Side-chain recognition between a minibinder and thiopurine S-methyltransferase

The target was a thiopurine S-methyltransferase from Gammaproteobacteria: MDAQFWHDRWLANQIGFHQSDVNNYLQQYSAQWQLEKGQVIFVPLCGKSLDMLWLLDQGYRVIGIELSAIAVESFFVENKLIPTIRHEGHFTRWMLDELEIWCGDFFDLDPELLPTVHAVYDRAALIALPPEMRPRYQQHLARFLTQGAKELLITLDYPQSLISGPPFAVAEKEVLTLCETQFTVESLSRIELACDNGKFRQAGVQQWTEQVFLLTRL

The starting design was a minibinder of 69 residues: MSLKQRLVESMKENPETNPRKYLSDAAVFFRAQWDGEGPEDIPDEVTEEIEERYSELYEEFLEEEKENQ

Co-folded model of the target and the binder:
Amino acid sequence: MDAQFWHDRWLANQIGFHQSDVNNYLQQYSAQWQLEKGQVIFVPLCGKSLDMLWLLDQGYRVIGIELSAIAVESFFVENKLIPTIRHEGHFTRWMLDELEIWCGDFFDLDPELLPTVHAVYDRAALIALPPEMRPRYQQHLARFLTQGAKELLITLDYPQSLISGPPFAVAEKEVLTLCETQFTVESLSRIELACDNGKFRQAGVQQWTEQVFLLTRL
Amino acid sequence: MSLKQRLVESMKENPETNPRKYLSDAAVFFRAQWDGEGPEDIPDEVTEEIEERYSELYEEFLEEEKENQ
């Protein structure tokens, strides 16, 4: 794909075509992946995330996986992208050049069906899962990365007793427990912010912590 | 129709026949709320119903995952 194509789509998004912004931590820390253009970033439970447009504008190949067909369709329709769709077993693959979104169940996805994945971007995936699902999720995700490949993980922490979520609170100690057998874990940033979510504030969450980790596959 | 409204419509239709689809749509719904996406107000009562059903279905899912371990 011509780099100008994804750049133009990125610019159209920034001019207020959509209300969502790309995550600031992604923009700040993606260089920590130390990737070359054309390398593959896997985005689990990607929804209709505009972060994928930003990654494409940076010159990466992007593979997403998302079970909600509504979310996948919304991504393409809202960004005025026309994909080719193929059925692959229990999945539909929505494809446009450097972008591929697998619509189906992440836990059914065999890593051998994908090209080599060079990095993972986990935002709003791990923290969308109830506690008992997180170990299996992270173990399955690790299967997509070879030794030395990196994951950028963004988490949220707050007093879970005040409100059940999702998004759930996933503290640093839990990140270590989930990840340390398969990854080295480096904390890149920890920022306490005023909570601006109305439902969480009404439950008594006045502040919450956002944290960014760089995980390196062992 | 907004993403959040479409998700609510989808989640009402078939929770018993496709619980994993319900869980996925609910996760996307909650992600959209966390990101502050969309201007539409979904009534608190609807959100609470989704939260309760999500919890019930996730417990069922966890029992299935134990059997597959």

The site combined nonpolar side chains, including target Ile70, Met133, Pro166 and Trp208, with charged ones such as Lys48, Glu73, Asp105, Arg123 and Arg136. The binder's first helix lay against the target helix bearing Ile70. Its second crossed the target loops around Leu67, Ala124 and Pro166, and its third ran past target Pro130 toward Arg136. All structures and outcomes described here were computed, and none was measured by experiment.

1. With Leu3→Phe, the predicted affinity of the binder for the target rose. Leucine, near the start of the first helix, had touched only target Lys48, whereas phenylalanine also reached Ile70, Ala71 and Ser74. The broader ring probably buried more surface, outweighing a lost contact between binder Trp34 and target Leu156. This candidate became the running best.

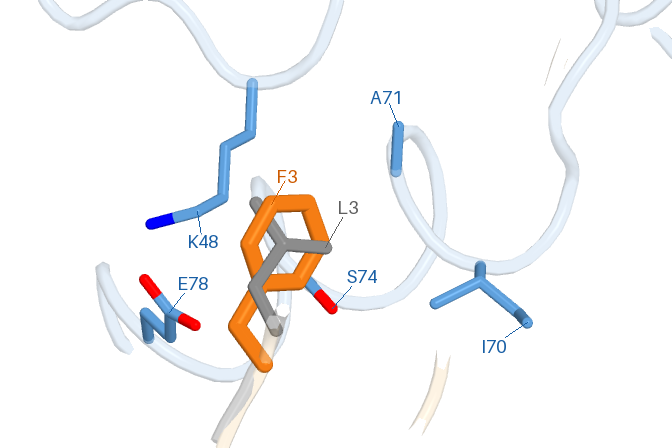
Leu3→Phe is shown with the old side chain in gray, the new one in orange, and target Lys48, Ile70, Ala71, Ser74 and Glu78 in blue. These views use one predicted model apiece and draw its polar contacts as dashes; only those that persist from model to model count as bonds in the text.

2. What Arg31→Met produced was far weaker predicted binding. In the running best, this second-helix arginine hydrogen-bonded to target Ser49 and rested against Ala124, despite the nearby positive charge of target Arg123. The methionine candidate could not be placed reliably on the target, so there were no new contacts to explain the loss. Arginine was retained.

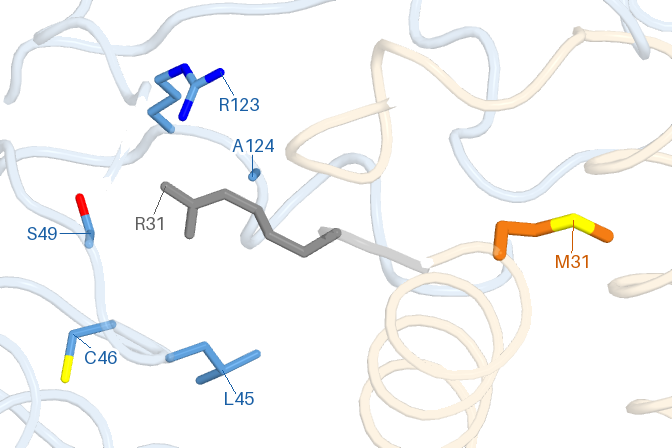
Arg31→Met is overlaid on the earlier design's pose, beside target Leu45, Cys46, Ser49, Arg123 and Ala124.

3. Once Ser2→Thr and Ser24→Ala were in the sequence, computed affinity was higher. Binder position 2, in a loop, made no lasting target contact with either residue. In the second helix, Ser24 had touched target Leu67 and hydrogen-bonded to Glu66 and the Ser68 backbone; alanine gave up those bonds and nestled against Leu67 and Ser68. A methyl group may have been less costly to bury than a hydroxyl, but neither replacement was tested alone. Both were carried forward.

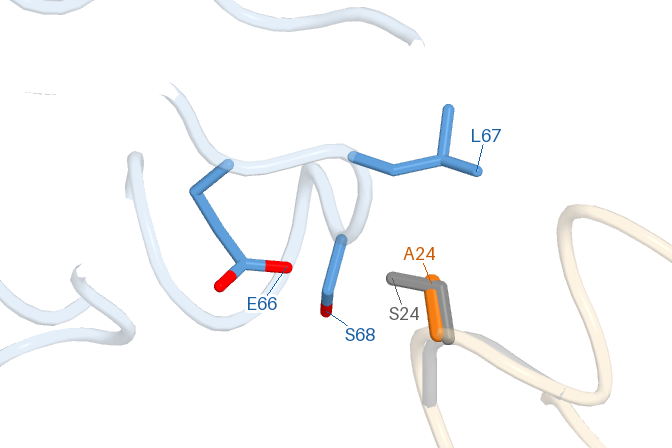
Ser24→Ala is shown beside target Glu66, Leu67 and Ser68.

4. Against the running best, the Gln33→Leu candidate won on predicted affinity. Glutamine, in the second helix, had only grazed target Asn197, and leucine had no persistent partner on the target, so contacts did not explain the gain. Leucine's strong preference for helices may have steadied the binder. The replacement was kept.

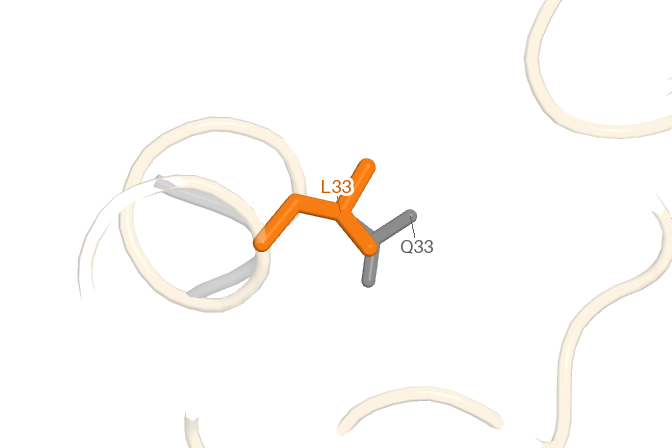
Gln33→Leu is shown with no target residue near enough to be drawn.

5. Phe30→Val: modelled binding deteriorated sharply relative to the running best. Both side chains met target Pro166 from the second helix, but binder Trp34, one turn along, left target Leu156, Phe200 and Trp208 for Ala124, Ile127 and Ala128. A flat aromatic face suits a proline ring, and the short, branched valine probably covered it less well, perhaps also unsettling the tryptophan. Phenylalanine stayed.

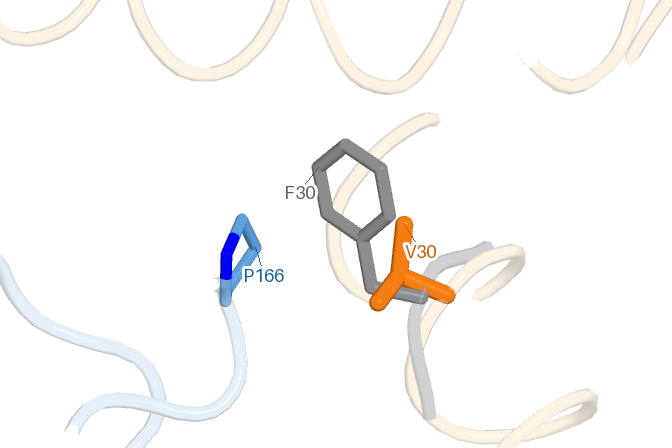
Phe30→Val is shown beside target Pro166.

6. With Phe3→Ser, predicted affinity fell steeply. Serine formed a hydrogen bond to target Lys48 but surrendered the ring's contacts with Ile70, Ala71 and Ser74, and binder Arg6 lost its hydrogen bond to target Ser74. Together with the earlier comparison against leucine, this suggested that broad nonpolar coverage mattered more here than an added polar bond. The candidate was set aside.

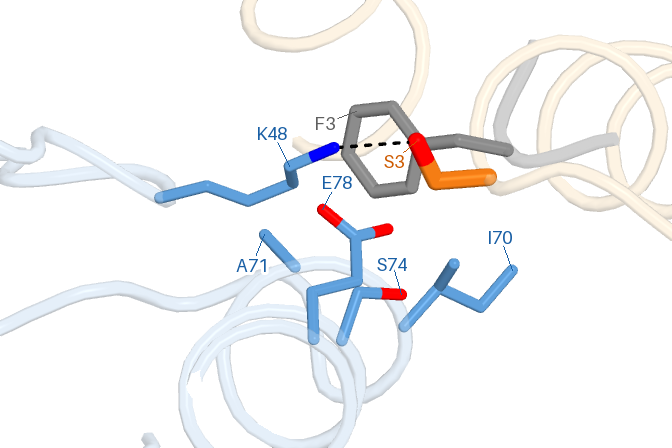
Phe3→Ser is shown among target Lys48, Ile70, Ala71, Ser74 and Glu78.

7. What Ala27→Ile produced in the model was essentially unaltered binding. Alanine, in the second helix, had scarcely reached target Ala128, and isoleucine made fuller contact. Meanwhile binder Arg31 exchanged a hydrogen bond to the backbone of target Cys46 for one to that of Ala124, and binder Tyr58 parted from target Met133. Gains and losses may have cancelled, and alanine was retained.

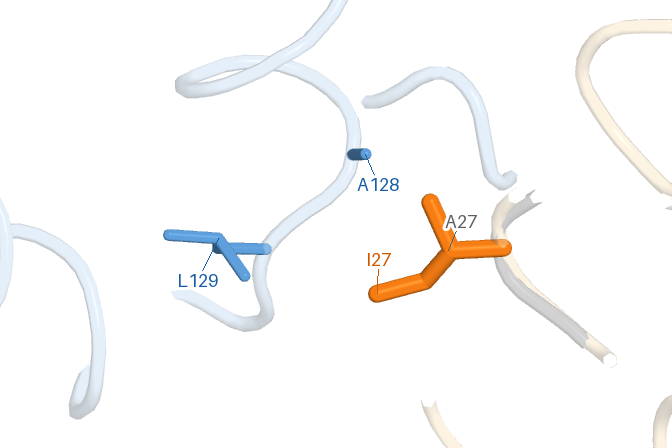
Ala27→Ile is shown beside target Ala128 and Leu129.

8. Once Leu62→Ile was in place, expected affinity was about the same. Both isomers leaned on target Glu132 from the third helix, and this contact appeared indifferent to where the side chain branched. The running best kept leucine.

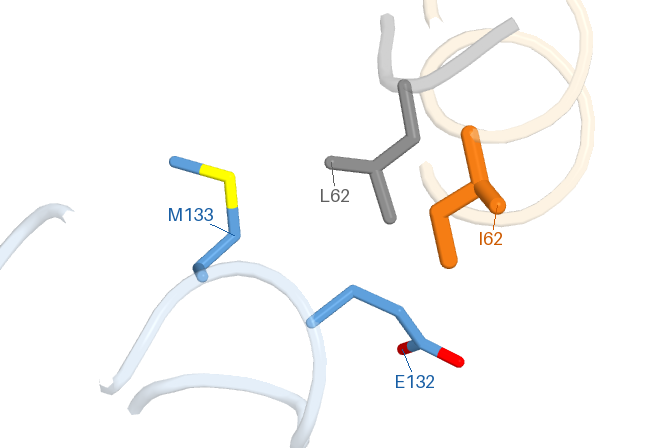
Leu62→Ile is shown beside target Glu132 and Met133.

9. Against the running best, the Arg31→Gln candidate roughly tied on predicted affinity. Arginine by now hydrogen-bonded to the backbone of target Leu45 and Cys46. Glutamine lost those bonds and kept the contact with target Ala124, but it also removed a positive charge from beside target Arg123, which may have compensated. Given the methionine result, a polar tip seemed to matter more than charge. Arginine stayed.

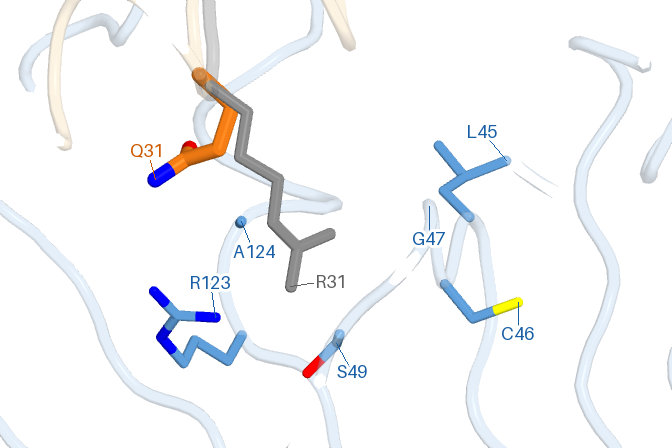
Arg31→Gln is shown among target Leu45, Cys46, Gly47, Ser49, Arg123 and Ala124.

10. Phe30→Tyr: computed binding worsened relative to the running best. Tyrosine still lay against target Pro166, and no change in contacts accounted for the decline. The loss was milder than with valine, consistent with the ring being useful and the added hydroxyl poorly accommodated. The replacement was not kept.

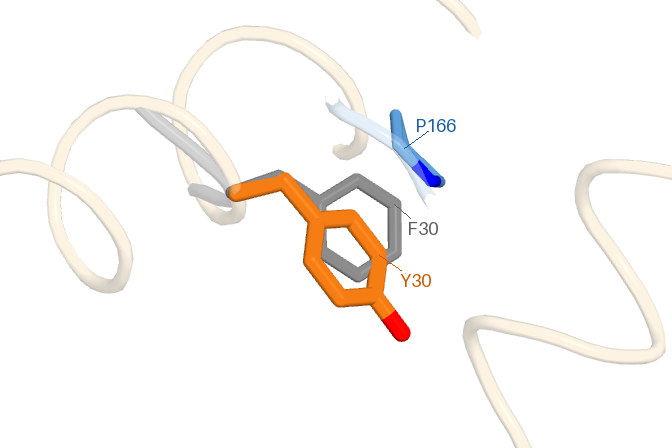
Phe30→Tyr is shown beside target Pro166.

11. With Ala24→Tyr, the binder's predicted affinity dropped greatly. Tyrosine retained the contact with target Leu67, lost that with Ser68, and extended to touch and hydrogen-bond with Asp105. Binder Glu37 also gained packing against target Lys48. The new contacts apparently could not repay the cost of fitting a large ring where the helix ran close to the target, and alanine remained.

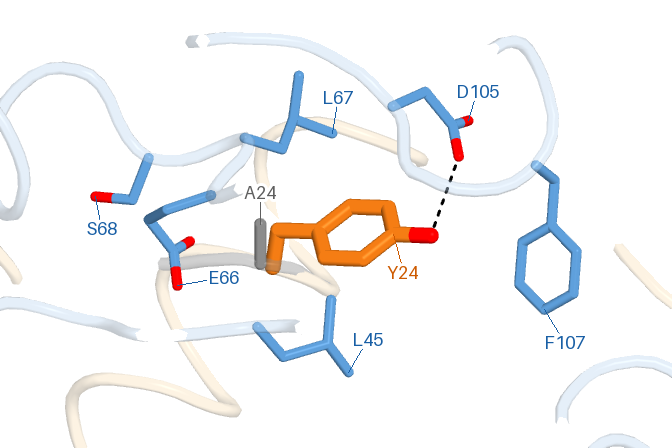
Ala24→Tyr is shown among target Leu45, Glu66, Leu67, Ser68, Asp105 and Phe107.

12. What Tyr58→Phe produced was little change in predicted binding. Either ring, projecting from the third helix, covered target Pro130 and Met133. The hydroxyl therefore seemed dispensable, with the aromatic surface supplying the interaction. Tyrosine was left in place.

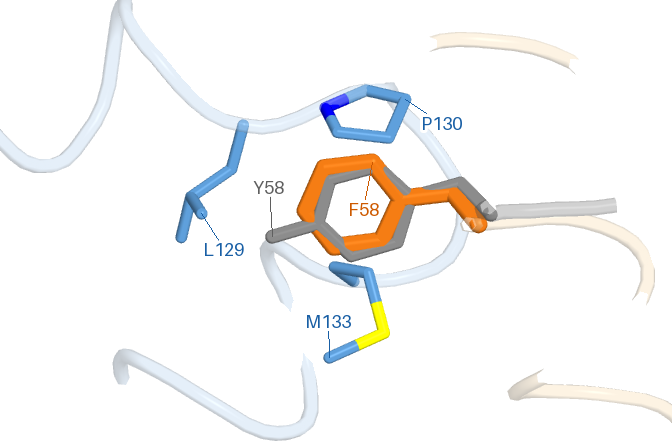
Tyr58→Phe is shown beside target Leu129, Pro130 and Met133.

13. Once Leu7→Gly and Glu65→Asp were in the sequence, modelled affinity was far lower. Binder Leu7 had pressed against target Ile70 from the first helix, and binder Glu65 had formed a salt bridge with target Arg136 from the third. No dependable bound arrangement emerged for the candidate. Glycine removes a nonpolar side chain and loosens helices, while aspartate keeps the charge but shortens its reach. Either or both could have been responsible, and neither was kept.

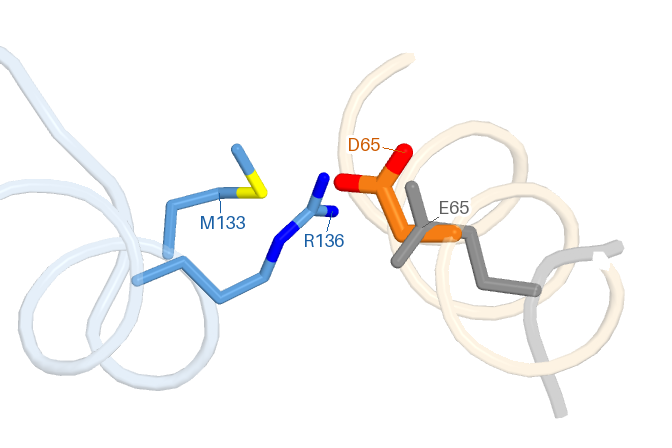
Glu65→Asp is overlaid on the earlier design's pose, beside target Met133 and Arg136.

14. Against the running best, the candidate bearing Phe30→Ile and Glu65→Phe lost heavily on predicted affinity. Isoleucine still touched target Pro166, and the new phenylalanine lay against target Arg136 in place of the salt bridge. Binder Arg31 lost its bond to the target Cys46 backbone, and binder Tyr54 lost contact with target Phe168. Isoleucine is branched like the unfavorable valine, but its effect could not be separated from that of the missing ion pair. Both replacements were dropped.

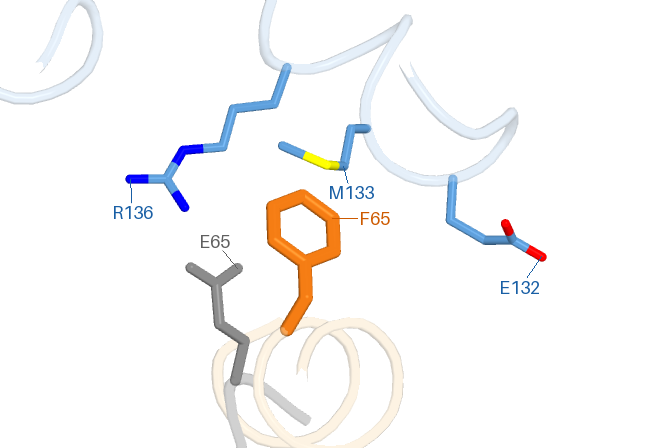
Glu65→Phe is shown beside target Glu132, Met133 and Arg136.

15. Arg20→Met with Leu62→Tyr: computed binding held roughly steady against the running best. Binder Arg20, in the second helix, had formed salt bridges with target Asp105 and Asp108 while sitting near the like charge of Arg136; methionine touched target Leu67 instead. Tyrosine preserved leucine's contact with target Glu132, and binder Arg31 lost its bond to the target Cys46 backbone. Nonpolar contact and reduced repulsion may have offset the lost bridges, although one replacement could have masked the other. Neither was carried forward.

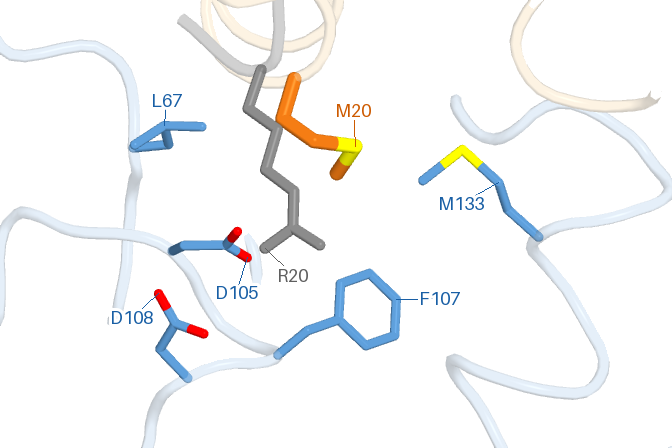
Arg20→Met is shown among target Leu67, Asp105, Phe107, Asp108 and Met133.

16. With Leu7→Lys, expected affinity fell markedly. Leucine had given target Ile70 a nonpolar partner, and the lysine candidate had no well-defined position on the target. A charged group was plausibly unwelcome against that hydrophobic surface, particularly with target Lys48 nearby. Unlike the earlier glycine candidate, this one isolated binder position 7 as sensitive. Leucine stayed.

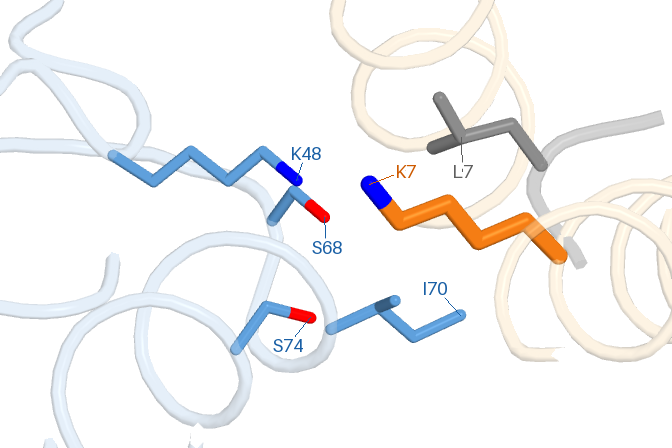
Leu7→Lys is shown among target Lys48, Ser68, Ile70 and Ser74.

17. What Ala24→Ile produced was much weaker predicted binding. Isoleucine met target Leu67 and Ser68 as alanine had, but binder Arg20, Val28 and Arg31 lost their respective interactions with target Asp108, Ala71 and Cys46. Binder Glu37 gained packing against target Lys48, and binder Tyr58 a hydrogen bond to target Glu132. As with tyrosine at this position, the extra bulk probably kept the second helix from seating closely. Alanine was retained.

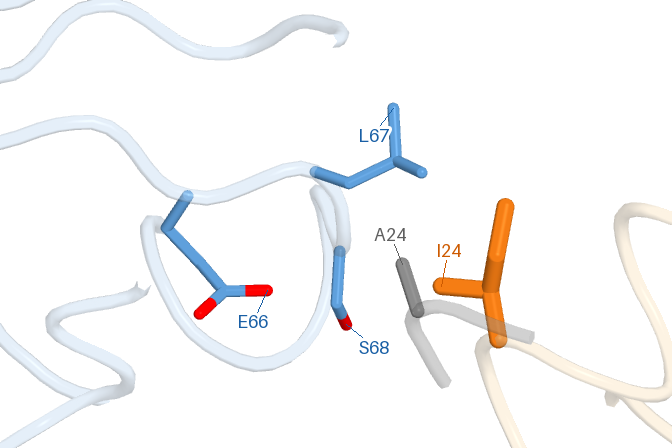
Ala24→Ile is shown beside target Glu66, Leu67 and Ser68.

The best design overall was candidate 4, which carried Ser2→Thr, Leu3→Phe, Ser24→Ala and Gln33→Leu. It was predicted to bind far better than the starting design, and its interface was modelled with confidence.

Its sequence was: MTFKQRLVESMKENPETNPRKYLADAAVFFRALWDGEGPEDIPDEVTEEIEERYSELYEEFLEEEKENQ

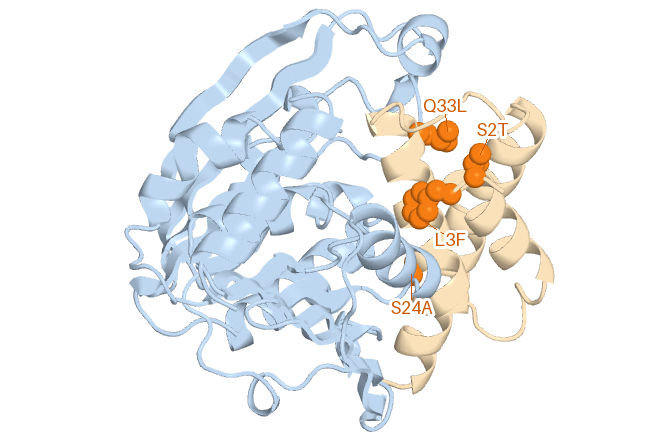
The whole final complex is shown with the target in pale blue, the binder in pale orange, and the side chains that differ from the start as orange spheres.

On the binder's first helix, the predictions favored nonpolar coverage of target Ile70 and its neighbors, supplied by Phe3 and Leu7. On the second, they favored a small alanine at position 24 against target Leu67 and Ser68, phenylalanine at 30 against target Pro166, and a long polar residue, arginine or glutamine, at 31. Binder Leu33 was also preferred, though it had no steady target contact.

On the third helix, the predictions accepted either tyrosine or phenylalanine at binder position 58 and tolerated variation at 62. Binder Glu65 paired with target Arg136 and remained the prudent choice, though it was never replaced alone. Binder Trp34 and Tyr54 supplied further aromatic contacts, and binder Arg6, Asp35, Glu37 and Glu51 paired with target Glu73, Arg123, Lys48 and Lys199, respectively, but none of these was varied.

The changes to avoid in the binder, according to the predictions, were a small polar residue at position 3, a positive charge at 7, bulk at 24, a short branched side chain or an added hydroxyl at 30, and methionine at 31.